The target is a DUF3247 family protein from the bacterium Luteimonas, and the binder is a nanobody, a single antibody domain of 113 residues. Each chain is numbered sequentially from its first residue as shown.

Target sequence: MTRRAQRVCVEPGAIDRMTGLLPLLDEEAHVRVTLEDGRRISGVVLVKPGLQTFLDAAGNEGVNAVVKLDDVDGSGEARSYWLDTFVEVTRYAGTGTDDRIG

The site lies on the target's beta strands and the start of its chain. Met1 sits in a loop, while Thr2, Arg3, Arg4, Phe54, Val66, Ser80, Tyr81 and Trp82 lie in strands. It therefore offers two kinds of surface: a largely hydrophobic patch with aromatic rings, and a positively charged edge.

Starting binder sequence: QVQLQESGGGLVQPGGSLRLSCAASGTIISDTLMGWYRQAPGKERELVASIDALDVEEYAESVEGRFTISRDNVKNTLYLQMNSLKPEDTAMYYCRDQDTGSWGQGTQVTVSS

Here is the predicted structure of the unmutated complex.
């Protein structure tokens, strides 16, 4: 199977940055993410993301990862994001259910 | 409940083109992993192409470069553009919501001179 994506990274610095974010994105981790467009989102990681190889529209090979987050701001809606759009990721303790019950 | 309805199949000469459509209801295809499968006589159903919520496209090697998966989020419709068709592309083509496992009824594509 051949995978194609609109967002691939080839620069070593970008790949290193994504690689450094992966330990923060364990399955069921509670994270706050700042996106490249300035949006801040909070969610729970549904599955551990991994870097994968994709082809861009021109057929050039690059790397990215898909991150699935649940319950952005209590909506219960899961969404997918490109890891290369994550500017900052912090874990916060889901310190008791009261923080999530609301 | 997910409902998928394929259309656009038909008889075409080798080298020709067809565009398959899959109208979906009961699911938002922009949020799901959608796929086109095909089943030729005497063969198992196989994945041809898929597209996910981030527009990641995946293609079987036998169709790469010739087929293009896409969707129209306003119409909630999945497409398969099939160019440079070959006799071995002859099959029943199915749309699938891979997150729920739902299938469409299929549309026949026949490539013959």

In the starting model, the binder's second complementarity-determining region (CDR2) does most of the work. Its Leu54 packs against the target's Val66, Ser80, Tyr81 and Trp82, and its Val56 against Phe54 and Trp82. Binder Glu57 and Tyr59 make backbone hydrogen bonds to target Arg4 and Thr2, and Tyr59 also packs on Arg4. Binder Glu58 forms a salt bridge with target Arg3. From the framework, Leu47 packs on Met1, and Glu64 packs on Thr2 and pairs with Arg4. One less favorable feature is binder Asp31 in CDR1, which lies near the target's Glu77, a like charge. All structures and outcomes here are computed, not measured by experiment.

The first mutant is L54N/V56E/Y59Q. It replaces the two hydrophobic CDR2 side chains that pack on the target's Val66, Phe54 and Trp82 region, together with the tyrosine that lies on Arg4. The L54N/V56E/Y59Q variant is thought to leave this binder much less able to bind the target, so the starting design remains the running best. The model finds no reliable placement for any of the three new side chains. A likely reason is that polar Asn54 and charged Glu56 suit a hydrophobic patch poorly, though the three mutations cannot be separated.

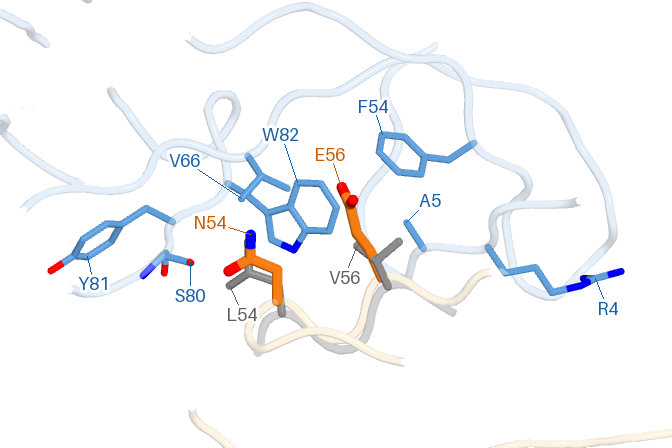
Close-up of L54N and V56E laid onto the earlier design's pose, with the old side chains in gray, the new ones in orange, and target residues including Phe54, Val66, Tyr81 and Trp82 in blue. Only one of the repeated predictions is pictured each time, with dashes for its possible hydrogen bonds; only those that persist from model to model count as bonds in the text.

The next mutant, L54Y/V56D, changes the same two hydrophobic positions of the running best: Leu54, on the target's Val66, Ser80, Tyr81 and Trp82, and Val56, on Phe54 and Trp82. Once the L54Y/V56D variant is adopted, the binder is predicted to bind the target far more loosely, and it is not carried forward. Neither new residue settles into a dependable position. Asp56 probably contributes, since it puts a negative charge where the target offers hydrophobic side chains.

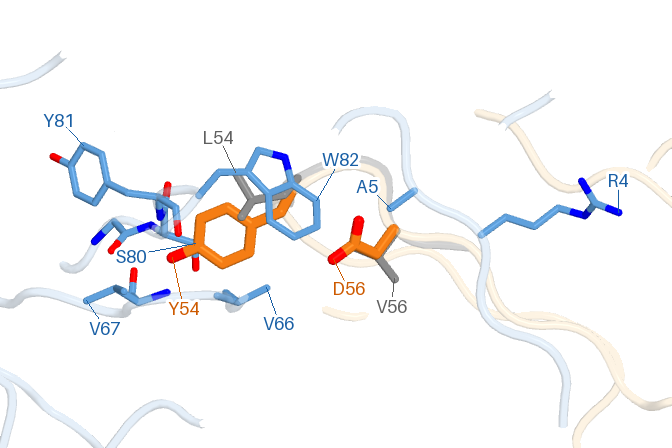
Close-up of L54Y and V56D laid onto the earlier design's pose, near target residues Val66, Ser80, Tyr81 and Trp82.

The L54I/E57D mutant makes two conservative-looking substitutions. Leu54 has the hydrophobic contacts already described, whereas binder Glu57 meets target Arg4 through its backbone. For the L54I/E57D variant, the upshot is that it is predicted to bind the target much worse, and the running best stands. The modelled contacts of both residues become uncertain. Isoleucine is as hydrophobic as leucine but branches closer to the backbone, so a difference in shape may matter; the contacts do not settle which mutation is responsible.

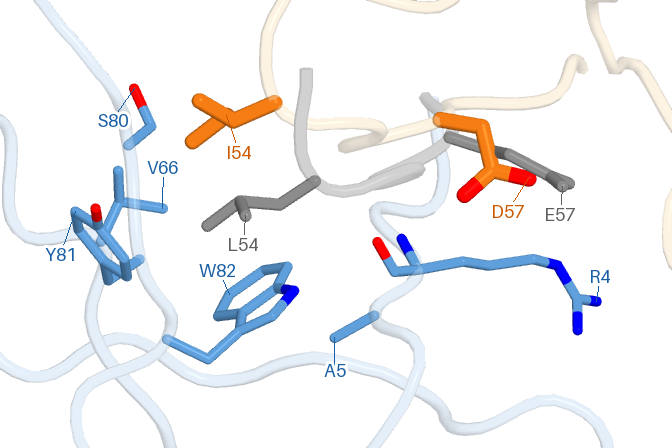
Close-up of L54I and E57D, with target residues Arg4, Val66, Ser80, Tyr81 and Trp82.

The L54F/V56I/Y59E mutant keeps positions 54 and 56 hydrophobic and replaces Tyr59, which packs on the target's Arg4 and hydrogen-bonds through its backbone to Thr2, with an acid. Scoring L54F/V56I/Y59E suggests essentially unchanged binding to the target, and the running best is retained. Phe54 and Ile56 keep the contacts of the residues they replace. Glu59 keeps the backbone bond to Thr2 and gains a salt bridge with Arg4, but binder Glu64 loses its own salt bridge with Arg4 and its packing on Thr2. The gain and the loss plausibly offset each other.

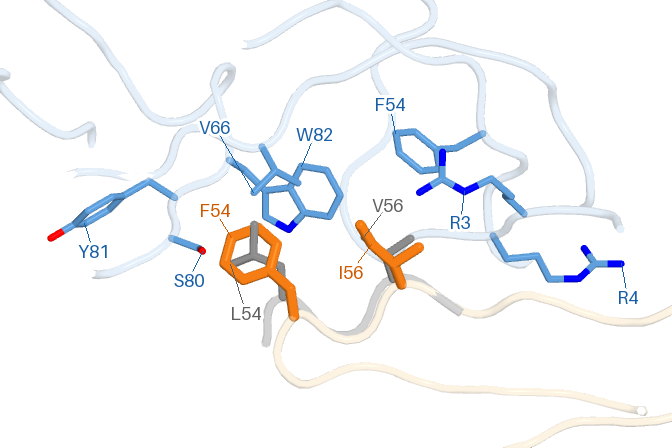
Close-up of L54F and V56I, with target residues Phe54, Val66, Tyr81 and Trp82.

In the L54W/Y59Q mutant, Leu54 on the hydrophobic patch becomes a much larger aromatic residue, and Tyr59, packed on target Arg4, becomes a polar amide. The L54W/Y59Q variant is thought to leave this binder much less able to bind the target, so it is set aside. Neither replacement has a trustworthy modelled position. Tryptophan's bulk may be hard to fit where leucine sat, but Gln59 changes at the same time and could be equally to blame.

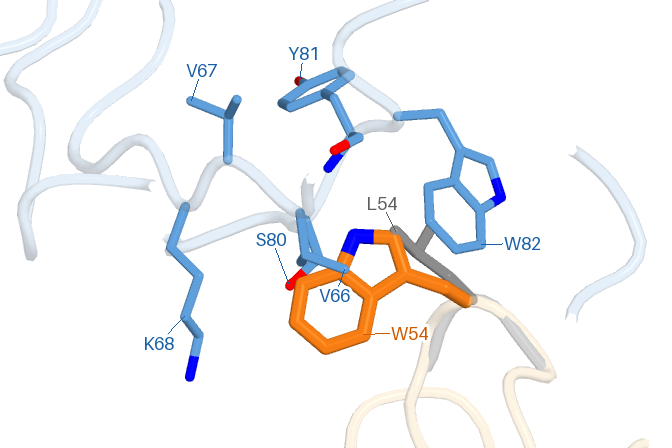
Close-up of L54W laid onto the earlier design's pose, with target residues Val66, Ser80, Tyr81 and Trp82.

The L54I/E58N mutant pairs a change at the hydrophobic contact with one at binder Glu58, which packs on target Arg3 and forms a salt bridge with it. Once the L54I/E58N variant is adopted, the binder is expected to bind the target far more loosely, and the running best is unchanged. Both new side chains are poorly defined in the model. Asparagine carries no charge and cannot replace the salt bridge to Arg3, which may account for part of the loss.

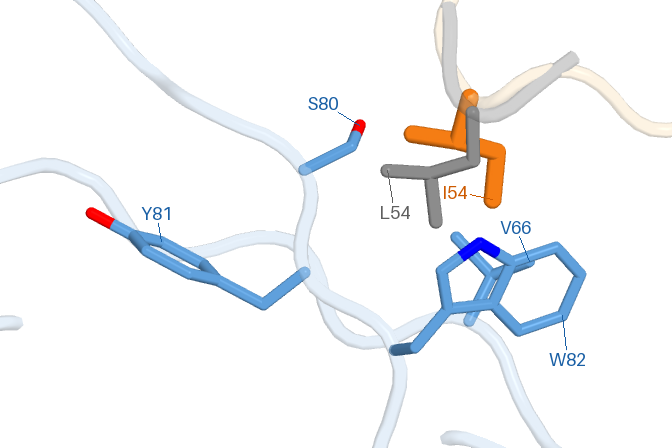
Close-up of L54I, with target residues Val66, Ser80, Tyr81 and Trp82.

The E57I/Y59W mutant leaves the hydrophobic contacts alone and alters two residues beside the target's first strand. Glu57 bonds to Arg4 through its backbone; Tyr59 does the same with Thr2 and also packs on Arg4. For the E57I/Y59W variant, the result is plainly worse predicted binding to the target, and it is not kept. The model gives neither residue a firm position. Since both original hydrogen bonds come from the backbone, the side-chain swaps do not directly explain the loss.

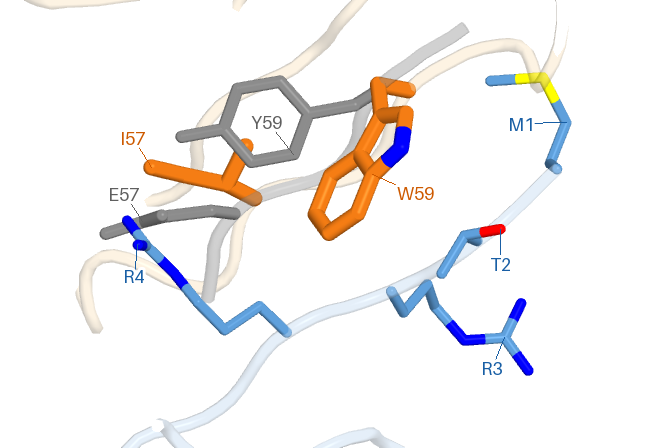
Close-up of Y59W and E57I, with target residues Met1, Thr2, Arg3 and Arg4.

The I29V/V56I mutant combines a CDR1 residue with no steady target contact and CDR2 Val56, which packs on the target's Phe54 and Trp82. Scoring I29V/V56I suggests better binding to the target, and this variant becomes the running best. Ile56 touches the same two aromatic residues, and Val29 still makes no steady contact. The slightly larger hydrophobic side chain of Ile56 may fill the space against the rings more fully, although the pair was not tested apart.

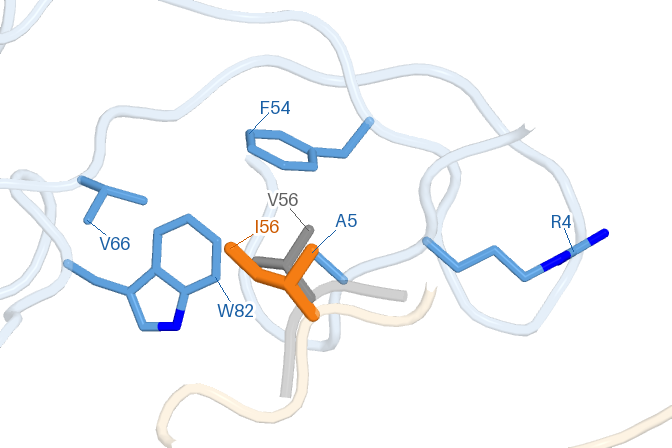
Close-up of V56I, with target residues Phe54, Val66 and Trp82.

The D55G/I56V mutant starts from this new running best. Asp55 makes only marginal contact with the target's Arg4, Ala5 and Gln6, while Ile56 packs on Phe54 and Trp82. The D55G/I56V variant is thought to leave this binder much less able to bind the target, so Asp55 and Ile56 stay. The new residues have no well-defined placement. Valine at 56 was already present in the starting design, so it alone is an unlikely explanation; glycine, which lacks a side chain and is more flexible, may unsettle the loop.

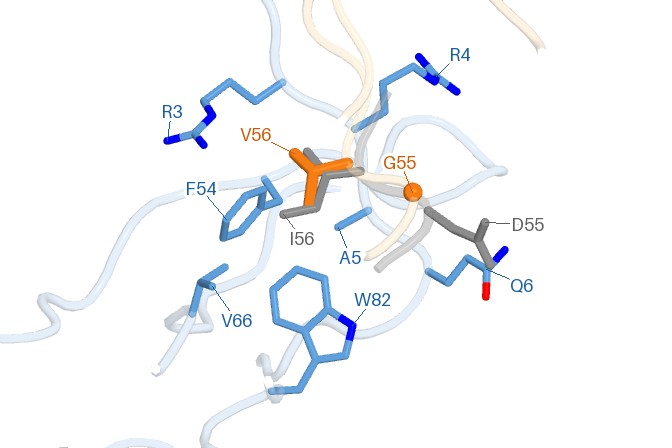
Close-up of I56V and D55G, with target residues Arg4, Gln6, Phe54 and Trp82.

The L54Y/Y59R mutant changes Leu54, now packed on the target's Val66, Ser80 and Trp82, and Tyr59, which lies on Arg4 and bonds to Thr2 through its backbone. Once the L54Y/Y59R variant is adopted, the binder is predicted to bind the target far more loosely, and it is dropped. Neither side chain can be placed with confidence. Arg59 brings a positive charge toward the target's own Arg4, so repulsion is a plausible contributor.

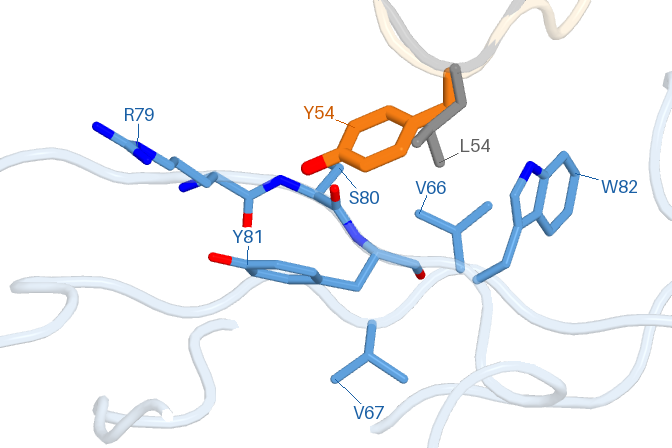
Close-up of L54Y laid onto the earlier design's pose, with target residues Val66, Ser80, Tyr81 and Trp82.

The L54F/I56V mutant alters both hydrophobic contacts at once: Leu54 on Val66, Ser80 and Trp82, and Ile56 on Phe54 and Trp82. For the L54F/I56V variant, the outcome is much worse predicted binding to the target, and the running best remains. The modelled positions of both residues are unreliable. Phe54 was tolerated earlier beside Ile56 and Glu59, and Val56 beside Leu54, so the contacts offer no simple explanation for this pairing.

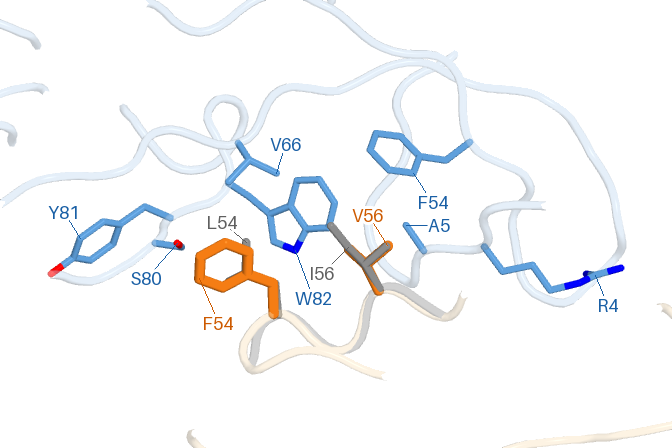
Close-up of L54F and I56V laid onto the earlier design's pose, with target residues Phe54, Val66, Tyr81 and Trp82.

The I56T/E58D/Y59W mutant touches three neighboring contacts: Ile56 on the target's Phe54 and Trp82, Glu58 on Met1 and Arg3 with a salt bridge to Arg3, and Tyr59 on Arg4 with its backbone bond to Thr2. Scoring I56T/E58D/Y59W suggests much poorer binding to the target, and nothing is carried forward. All three replacements are left without a clear position. Threonine is more polar than isoleucine, which may weaken the match to the aromatic residues, but the effects are inseparable.

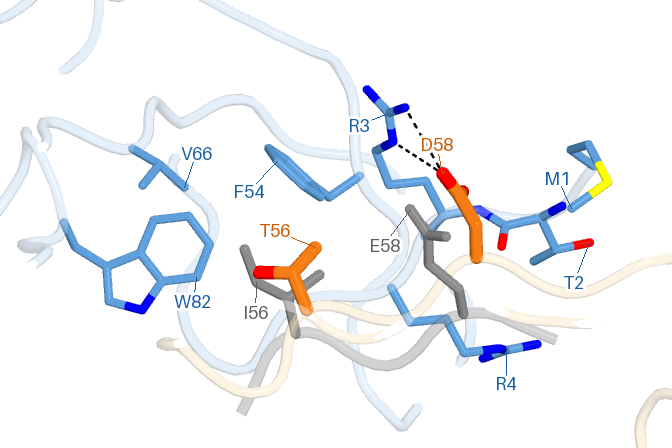
Close-up of I56T and E58D, with target residues Met1, Arg3, Phe54 and Trp82.

The D55S/I56T/Y59H mutant replaces Asp55, with its slight contact to the target's Arg4, Ala5 and Gln6, along with Ile56 on Phe54 and Trp82 and Tyr59 on Arg4 and Thr2. The D55S/I56T/Y59H variant is thought to leave this binder much less able to bind the target, and the running best holds. No new residue has a convincing modelled contact. Loss of the acid near Arg4 and the added polarity at 56 are both reasonable suspects.

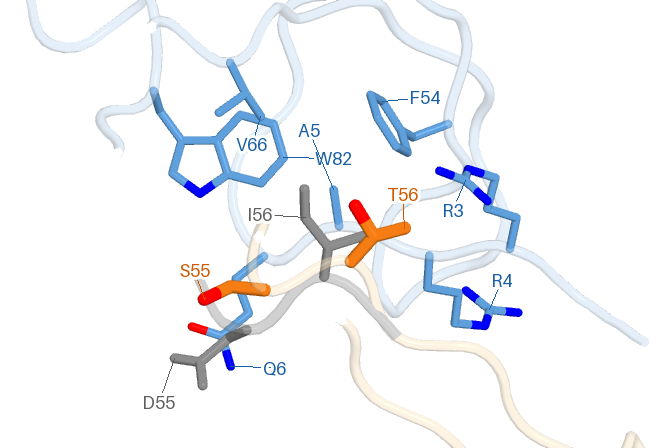
Close-up of I56T and D55S, with target residues Arg4, Gln6, Phe54 and Trp82.

The S30K/L33A/E58V mutant changes two CDR1 residues without steady target contacts, and Glu58, which packs on the target's Met1 and Arg3 and forms a salt bridge with Arg3. Once the S30K/L33A/E58V variant is adopted, the binder is predicted to bind the target more tightly, and it becomes the running best. Val58 packs on Met1, binder Ala60 gains contact with Met1 too, and the salt bridge is gone. Hydrophobic contact with Met1 may compensate for the lost charge pair, though the CDR1 mutations could also contribute.

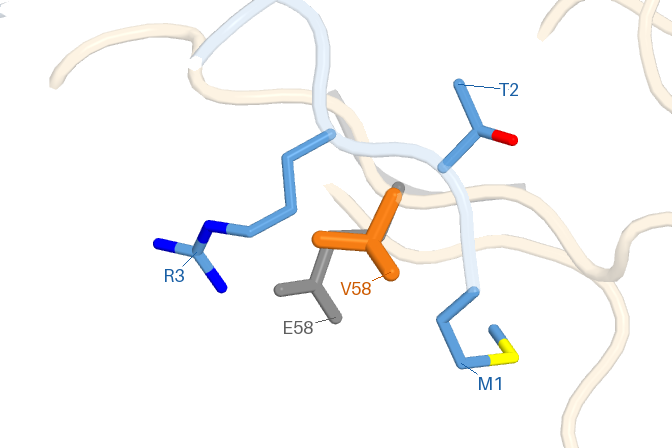
Close-up of E58V, with target residues Met1, Thr2 and Arg3.

The L54Y/V58S/Y59L mutant alters Leu54 on the target's Val66, Ser80, Tyr81 and Trp82, Val58 on Met1, and Tyr59 on Arg4 and Thr2. For the L54Y/V58S/Y59L variant, the verdict is much worse predicted binding to the target, and it is discarded. The three new residues lack dependable placements. Serine offers little hydrophobic surface to Met1, which may be one part of the problem.

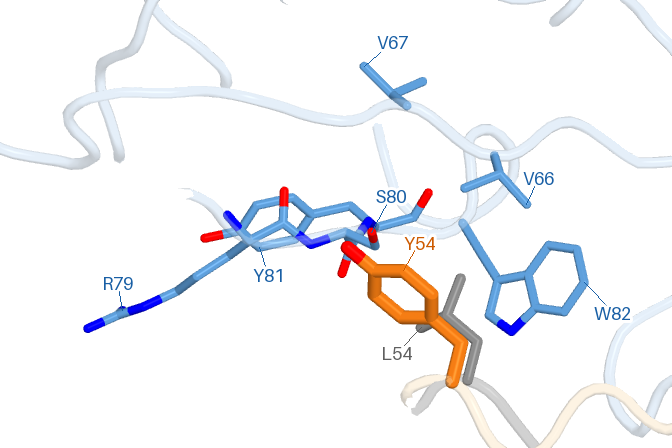
Close-up of L54Y laid onto the earlier design's pose, with target residues Val66, Ser80, Tyr81 and Trp82.

The K30S/L54M mutant returns CDR1 position 30, which has no steady target contact, to its starting serine, and changes Leu54, which packs on the target's Val66, Ser80, Tyr81 and Trp82. Scoring K30S/L54M suggests better binding to the target, and the variant becomes the running best. Met54 contacts the same four residues, and Ser30 still touches nothing steadily. Methionine's long, flexible hydrophobic side chain may adapt well to this surface, but the share owed to K30S is unknown.

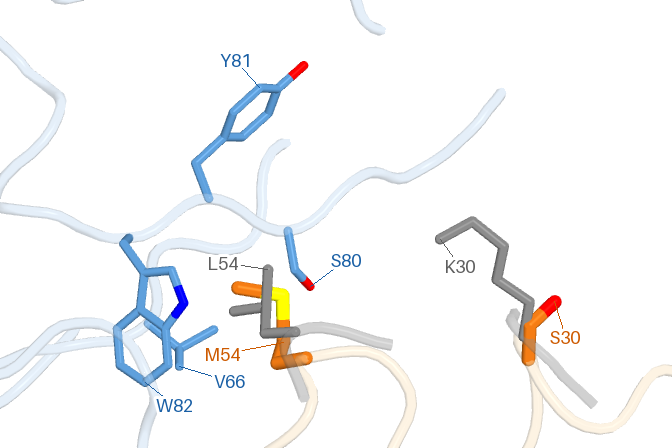
Close-up of L54M and K30S, with target residues Val66, Ser80, Tyr81 and Trp82.

This last variant is the overall best, and its predicted binding is far better than the starting design's. It differs from the start by I29V, L33A, L54M, V56I and E58V.

Final binder sequence: QVQLQESGGGLVQPGGSLRLSCAASGTIVSDTAMGWYRQAPGKERELVASIDAMDIEVYAESVEGRFTISRDNVKNTLYLQMNSLKPEDTAMYYCRDQDTGSWGQGTQVTVSS

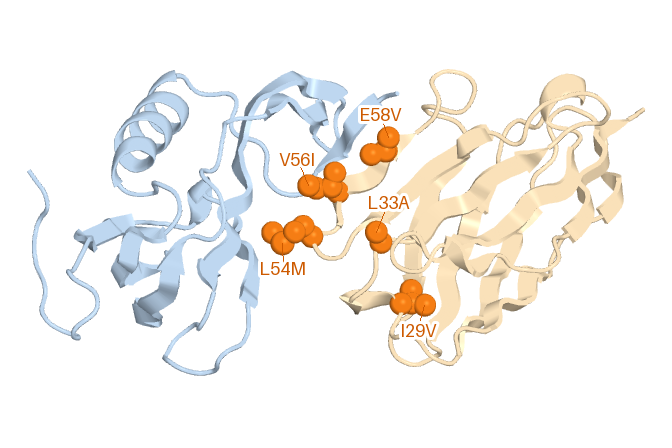
The whole final complex, with the target in pale blue, the binder in pale orange, and the side chains that differ from the start as orange spheres.

The predictions favor a binder that meets this target with a hydrophobic center and a backbone-paired, partly acidic edge. At binder position 54, facing the target's Val66, Ser80, Tyr81 and Trp82, leucine and methionine serve well. Phenylalanine held its own in one combination and failed in another, while every combination with asparagine, isoleucine, tyrosine or tryptophan fared far worse. At 56, against Phe54 and Trp82, isoleucine or valine fits; combinations bringing in threonine or an acid did poorly.

Position 58 can work in two ways, with glutamate pairing with Arg3 or valine packing on Met1, and valine belongs to the better design. Asparagine, aspartate and serine there appeared only in losing combinations. At 59, tyrosine is the safest choice. Glutamate was tolerated once, at the cost of Glu64's contacts, whereas glutamine, tryptophan, arginine, histidine and leucine all came with losses. Asp55 and Glu57 are also best kept, although their replacements were never tested alone. Leu47, Ala60 and Glu64 were not mutated, but the final model supports keeping the first two on Met1 and the glutamate paired with Arg4.

What to avoid, then, is polarity or charge against the hydrophobic patch, positive charge beside Arg4, and several simultaneous changes in CDR2, which leave the cause of a loss unclear.